Mutating a minibinder against ribosomal protein bS6

The target was bS6 from Bacteroidota, a protein of the small ribosomal subunit. The site lay across its β-strands and the neighbouring loops and helices.

Target sequence: MDIKPKKFKNEYETTFILNPDLPEDGRKKAVDKIVQLIKDNDGTVHNLEHWGMRRLAYPIAKRNSGYYVFIEFNAYSEFIKRLERDFRYDEDIIRYLTVKLDKHALAFNKKRREQGFGMRKELKQ

Starting binder, a 63-residue miniprotein: GLREIAKYLIDLVDKKVKDPRIKDQLKFLVRINFGLDGFPGFPDPDYVVYTRKRILKLIEENQ

Here is the predicted structure of the unmutated complex.
């Protein structure tokens, strides 16, 4: 019998912005929650970067800054709806974007990690 | 520069993308990738060319 289960994983990146008023331990808990959610749904986190407190191009909820977090991971495509729902209802996350990666984006992300572009000094503040 | 590219792409998203949810997501992608408001951007020339093409394709697909 030819059964066509959709049991393959795709590569994703997600960028989310945390409420700038969160203390450091609150930011850690918010990030750990997302990482654990990915792992609990059979995903794998490849890379986690704290891009840090940054000025927003447009105010969000009347804030001019936010704490940026970047995660590269793989997961089943159906998990993305769950992730976006959890982002939407999380009061500590003021914005988010999740993008499926094609082969070119994967190659660039590998080059970026190897060259250290995402770990600039301003990002570590 | 990157700021001018970002402004151009944001304006293009505003003009051509009708779905407000997709519009907001594409503008966020532009801000991240072209370094608006202190985001470091990715000044690698190959990345700039690739990312501009990717965003233009997404705009076209979501008109």
């Amino acid at each position: 019998m030819d059964i066509k289960p959709k049991k393959f994983k795709n590569e994703y990146e997600t960028t989310f912005i945390l409420n700038p008023d969160l203390p450091e331990d609150g930011r850690k808990k918010a990030v750990d929650k997302i990482v654990q959610l990915i792992k609990d749904n059979d995903g794998t986190v490849h890379n986690l970067e704290h891009w840090g407190m940054r000025r927003l191009a447009y105010p969000i909820a009347k804030r001019n800054s936010g704490y940026y977090v970047f995660i590269e991971f793989n997961a089943y495509s159906e998990f993305i709806k769950r992730l976006e729902r959890d982002f939407r209802y999380d009061e500590d996350i003021i914005r988010y974007l999740t993008v499926k990666l094609d082969k070119h984006a994967l190659a660039f992300n590998k080059k970026r990690r190897e060259q250290g572009f995402g770990m600039r000094k301003e990002l570590k503040q | 520069g990157l700021r001018e590219i970002a402004k151009y792409l944001i304006d293009l998203v505003d003009k051509k993308v009708k779905d407000p949810r997709i519009k907001d997501q594409l503008k966020f992608l532009v801000r991240i990738n072209f370094g608006l408001d202190g985001f470091p951007g990715f000044p690698d020339p190959d990345y700039v060319v690739y990312t501009r093409k990717r965003i233009l394709k997404l705009i076209e697909e979501n008109q």

All structures and binding effects here were computed, not measured. Each mutant was compared with the template, the best design up to that point. The first template was the starting binder, which could not be placed reliably on the target.

D24P with F39L was flagged as probably tighter than the template. The binder now settled into a defined position, with its loop residue Leu39 against the target's Trp51, Arg54 and Tyr68, while Pro24 in its second helix only grazed target Arg95. Leucine may have suited that largely aromatic patch, though neither mutation was tested alone. Both were carried forward.

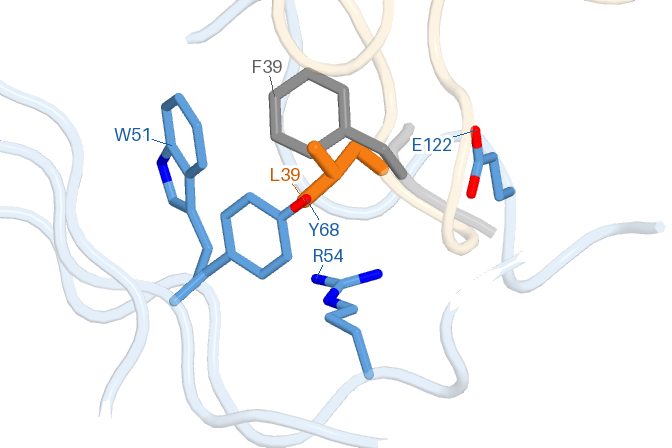
F39L beside target Trp51, Arg54 and Tyr68, with the old side chain gray, the new one orange and target residues blue. Only one of the repeated predictions is pictured each time, with dashes for its possible hydrogen bonds; the text goes by what most predictions agree on, which may be fewer bonds.

When P40E and Y47E went into the binder, predicted affinity fell. Pro40 had rested on target Gly118, and Tyr47, in the third helix, on target Phe108. Both nonpolar contacts were offered a charged side chain, and the placement became uncertain, but the cause could not be pinned on either.

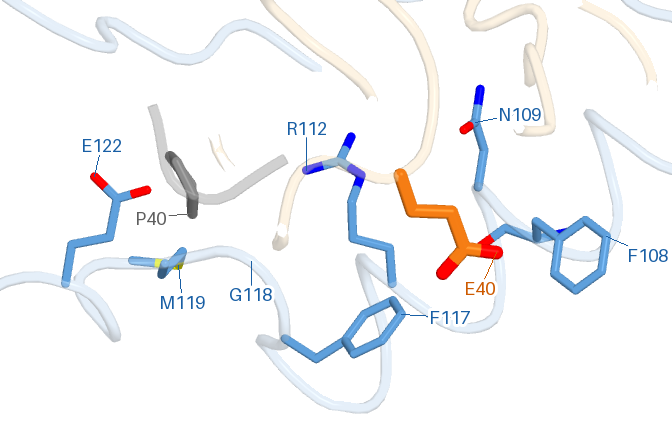
P40E overlaid on the template's pose, near target Phe108, Arg112 and Gly118.

The mutant combining F28R, P40H and D44Y was predicted to bind far more weakly, and had no dependable placement. Binder Phe28, in the second helix, had filled a patch formed by target Thr15, Ile17, Tyr68, Arg95, Tyr96 and Leu97, and binder Asp44 had formed a salt bridge with target Lys111. Putting charge into that patch, removing the bridge or replacing Pro40 could each have contributed.

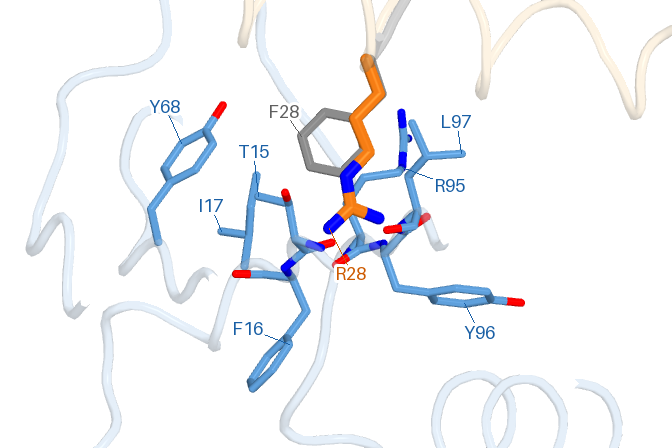
F28R overlaid on the template's pose, among target Ile17, Tyr68, Arg95 and Leu97.

D37G shifted computed binding sharply for the worse. Asp37, in the binder's loop, had touched target Leu56 and hydrogen-bonded to target Tyr68 and the backbone of Ala57. Glycine has no side chain to do this, and the complex became ill-defined, suggesting that this template relied on those contacts.

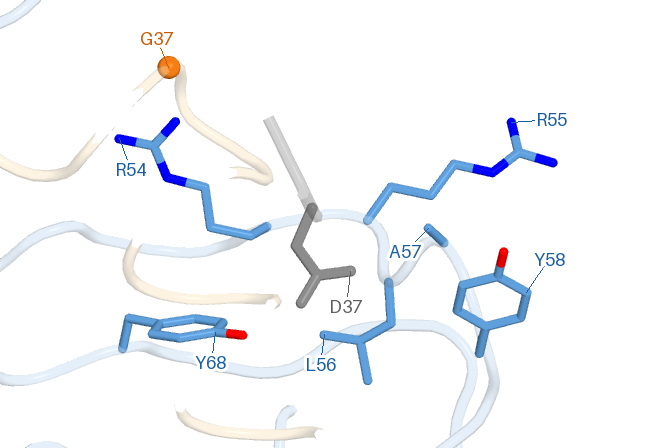
D37G overlaid on the template's pose, near target Leu56, Ala57 and Tyr68.

The predicted consequence of F28Y was greatly weakened binding. Tyrosine adds only a hydroxyl, yet the binder no longer docked convincingly. The patch around binder Phe28 probably lacked room, or a hydrogen-bonding partner, for that polar group.

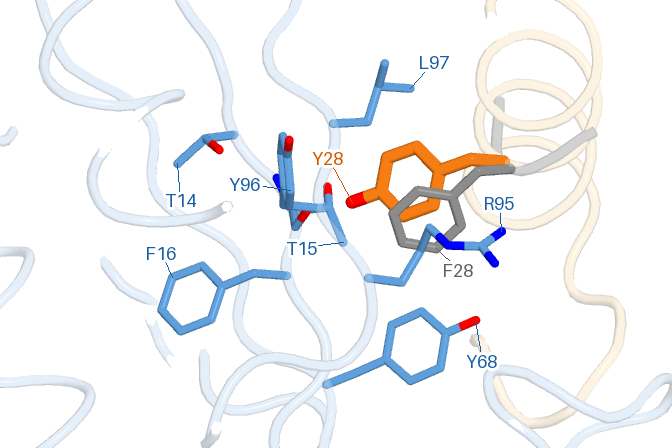
F28Y overlaid on the template's pose, near target Thr15, Tyr68 and Leu97.

With N33K, D37G and Y47E swapped in, the design ended up a stronger predicted binder and became the template. Asn33 had made no lasting contact, whereas Lys33 formed a salt bridge with target Glu13. Gly37 gave up the aspartate's contacts, and Glu47 stayed against target Phe108. The binder shifted, bringing its Pro40 onto target Trp51 and losing the hydrogen bond from its Arg31 to the target's Tyr58 backbone. D37G, damaging alone, was thus tolerated here, perhaps because the new salt bridge supported a different seating.

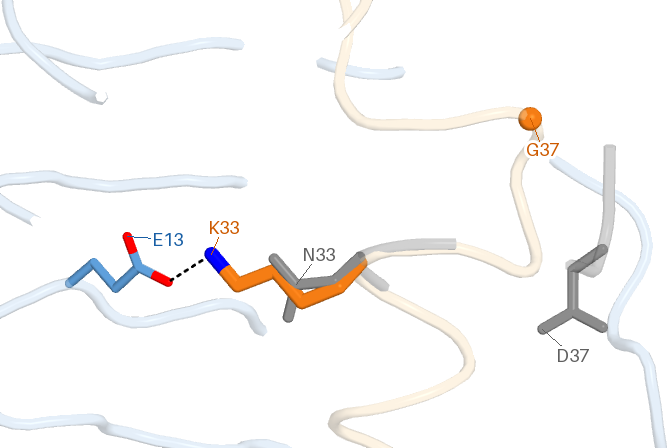
D37G and N33K with target Glu13, the old binder overlaid on the new pose.

L29E was flagged as probably much looser than the template. Binder Leu29 had lain against target Leu97, and with glutamate no reliable placement was found. A carboxylate is costly to strip of water, and a leucine offers it nothing in return, which likely explained the drop.

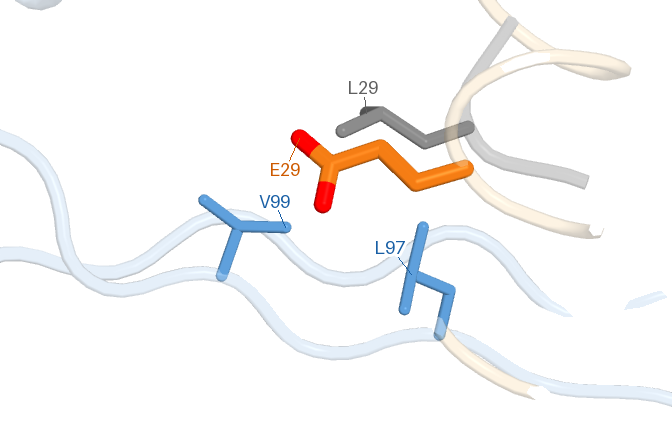
L29E near target Leu97 and Val99.

When E47Y restored the binder's original tyrosine, predicted affinity rose, and the mutation was kept. The ring reached target Ala105 as well as Phe108, plausibly covering more nonpolar surface than glutamate had. Binder Phe42 also gained contact with target Phe70 and Arg112, although Leu39 drew away from target Trp51.

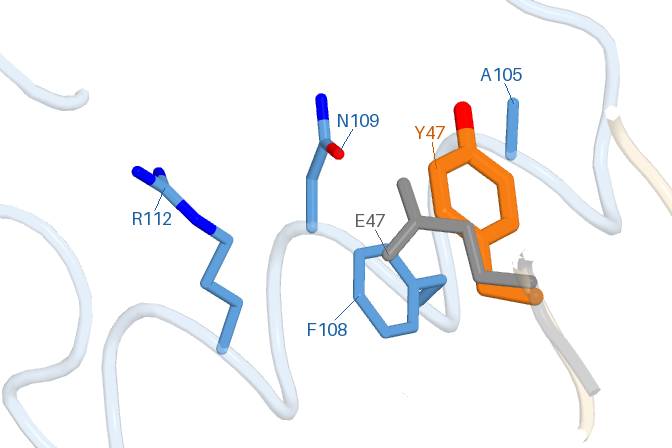
E47Y beside target Ala105 and Phe108.

Binding of the mutant carrying G38S and P43I was computed to be weaker than the template's. Binder Gly38 had made a backbone hydrogen bond to target Arg54, and Pro43 had touched target Phe117. Neither replacement held a contact. Glycine and proline both have unusual backbone preferences, so the loop may have changed shape.

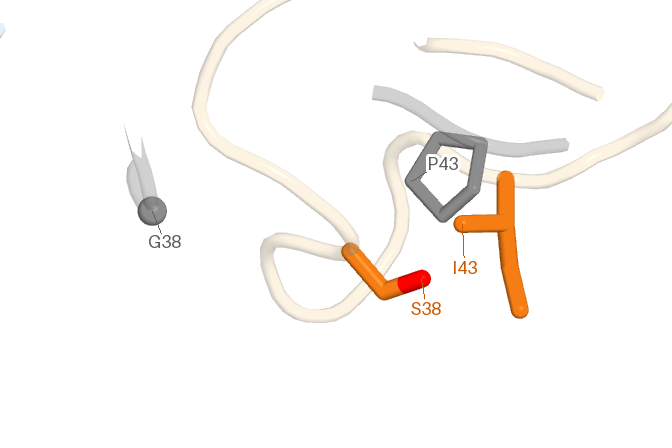
G38S and P43I, the old binder overlaid on the new pose, with no target residue close enough to draw.

P24D, placed in the template, shifted predicted binding favorably and was retained. Like the proline, Asp24 made a backbone hydrogen bond to target Arg95, but its carboxylate added a salt bridge to that arginine and a hydrogen bond to target Tyr58. This reversal hinted that F39L had been the useful part of the first mutant.

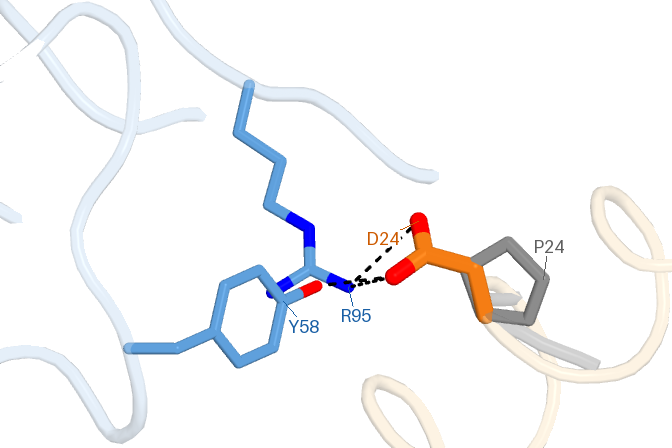
P24D beside target Tyr58 and Arg95.

The modelled consequence of P40W was much weaker binding. Pro40 had touched target Trp51, and tryptophan additionally reached target Phe70, Asn109 and Arg112. However, the binder moved, its Gly38 losing the bond to target Arg54, its Leu39 leaving target Tyr68 and its Phe42 leaving target Phe70. The bulky ring apparently gained contacts at its neighbours' expense.

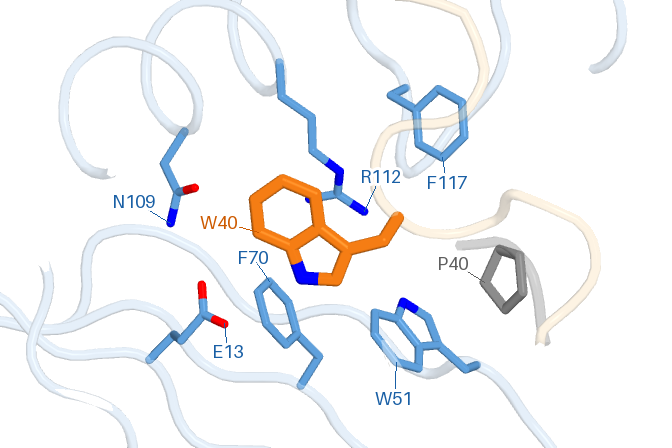
P40W near target Trp51, Phe70, Asn109 and Arg112, the old binder overlaid on the new pose.

Swapping in L39N, F42Q and D46T gave a far weaker predicted binder. Leu39 and Phe42 had both leaned on target Trp51 and nearby residues, whereas the polar Asn39 and Gln42 merely brushed the target. Thr46 lost the aspartate's contact with target Phe108, and the binder shifted. Lost hydrophobic contact was a likely cause, though the mutations were not separated.

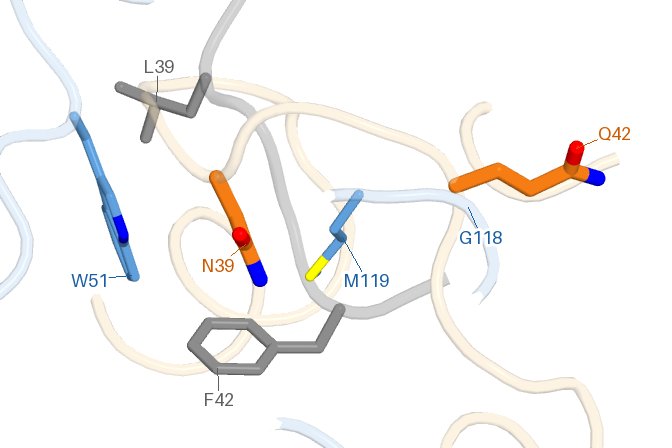
F42Q and L39N near target Trp51, Gly118 and Met119, the old binder overlaid on the new pose.

Q25W with F28D was flagged as probably far looser. Trp25 touched target Leu97, as the glutamine had. Asp28 formed a salt bridge with target Arg95 but left the rest of the phenylalanine's patch uncovered, and binder Asp24 lost its own bonds as the pose moved. The new charge pair seemed a poor exchange for the ring.

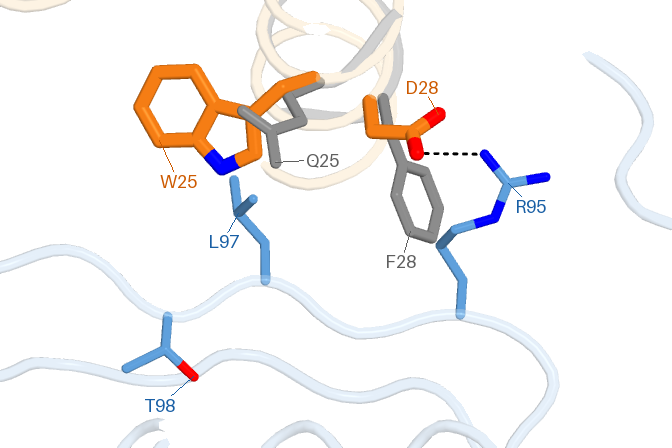
F28D and Q25W near target Arg95 and Leu97, the old binder overlaid on the new pose.

When F28K, I32E and L39I went in together, predicted affinity fell steeply and no trustworthy pose remained. Binder Ile32 had lain against target Thr15 and Trp51, so it and Phe28 both traded hydrophobic contact for charge. That probably mattered, while the effect of the milder L39I could not be judged.

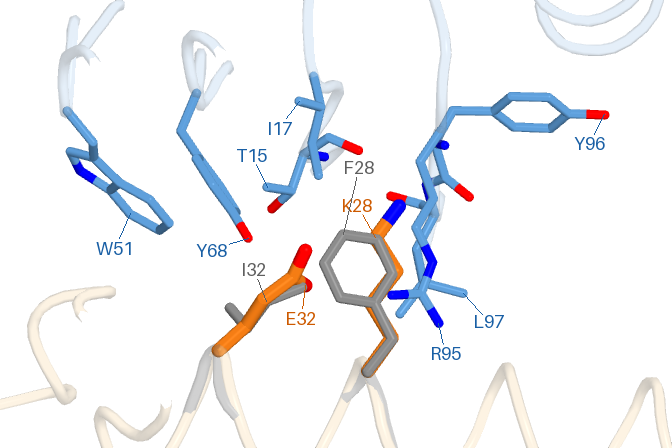
F28K and I32E overlaid on the template's pose, near target Thr15, Ile17, Trp51 and Leu97.

The R31H mutant was computed to bind much more weakly than the template. Histidine kept the arginine's contact with target Ala57 and added hydrogen bonds to target Tyr68 and the Arg55 backbone. Meanwhile binder Phe28 lost target Tyr68, and Gly38 and Leu39 lost target Arg54. Those disturbances may have outweighed the new bonds.

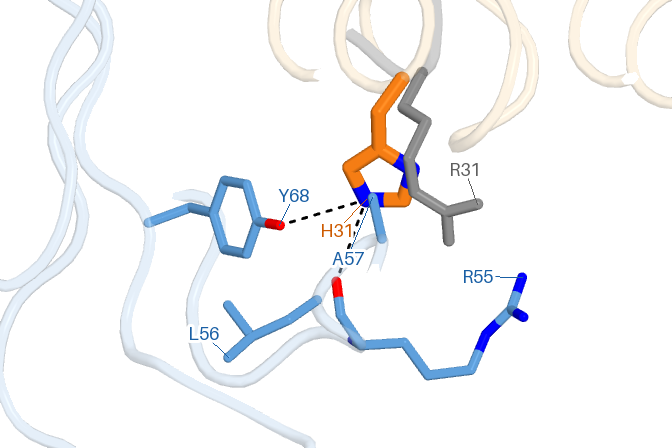
R31H beside target Arg55, Ala57 and Tyr68.

R31E, Y47E and R54K together shifted predicted binding favorably and were kept. Glu31 still touched target Ala57 and formed a salt bridge with target Arg95, putting a negative charge where a positive one had been. Glu47 kept target Phe108 but lost Ala105, and the binder's Lys54 gave up its arginine's hydrogen bond to the target's Lys100 backbone. Elsewhere, binder Arg21 gained a salt bridge with target Glu84 and contacts with Tyr96. Since tyrosine had earlier beaten glutamate at position 47, the new salt bridges were a plausible source of the gain, but no mutation was isolated.

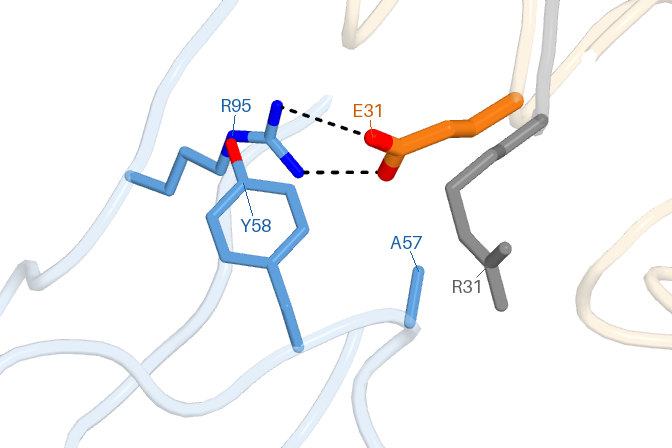
R31E near target Ala57, Tyr58 and Arg95.

This mutant was the best design overall, with a confidently modelled interface and far better predicted binding than the start. It differed from the start by R31E, N33K, D37G, F39L, Y47E and R54K.

Final binder: GLREIAKYLIDLVDKKVKDPRIKDQLKFLVEIKFGLGGLPGFPDPDEVVYTRKKILKLIEENQ

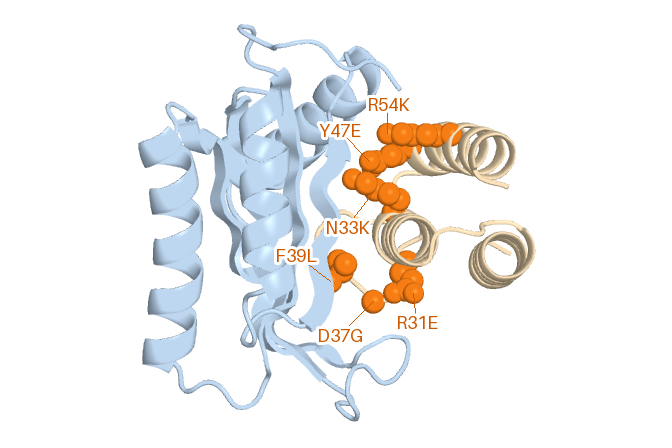
The final complex, target pale blue and binder pale orange, with side chains that differ from the start shown as orange spheres.

The predictions favored a hydrophobic centre on the binder: Phe28 in the patch around target Ile17, Tyr68 and Leu97, Leu29 and Ile32 beside it, and Leu39 and Phe42 against target Trp51. Around it, the favored design paired complementary charges, with binder Asp24 and Glu31 facing target Arg95, Lys33 facing Glu13, Arg21 facing Glu84, and Asp44 facing Lys111. Target Phe108 accepted either glutamate or tyrosine at binder position 47, with tyrosine preferred in the direct comparison.

The predictions argued against charge in the hydrophobic centre, even a hydroxyl on binder Phe28, and replacing the loop's Gly38, Pro40 or Pro43, though the evidence for some came only from combined mutations. They also disfavored tryptophan at 40 and histidine at 31, whose extra contacts came with the loss of established ones.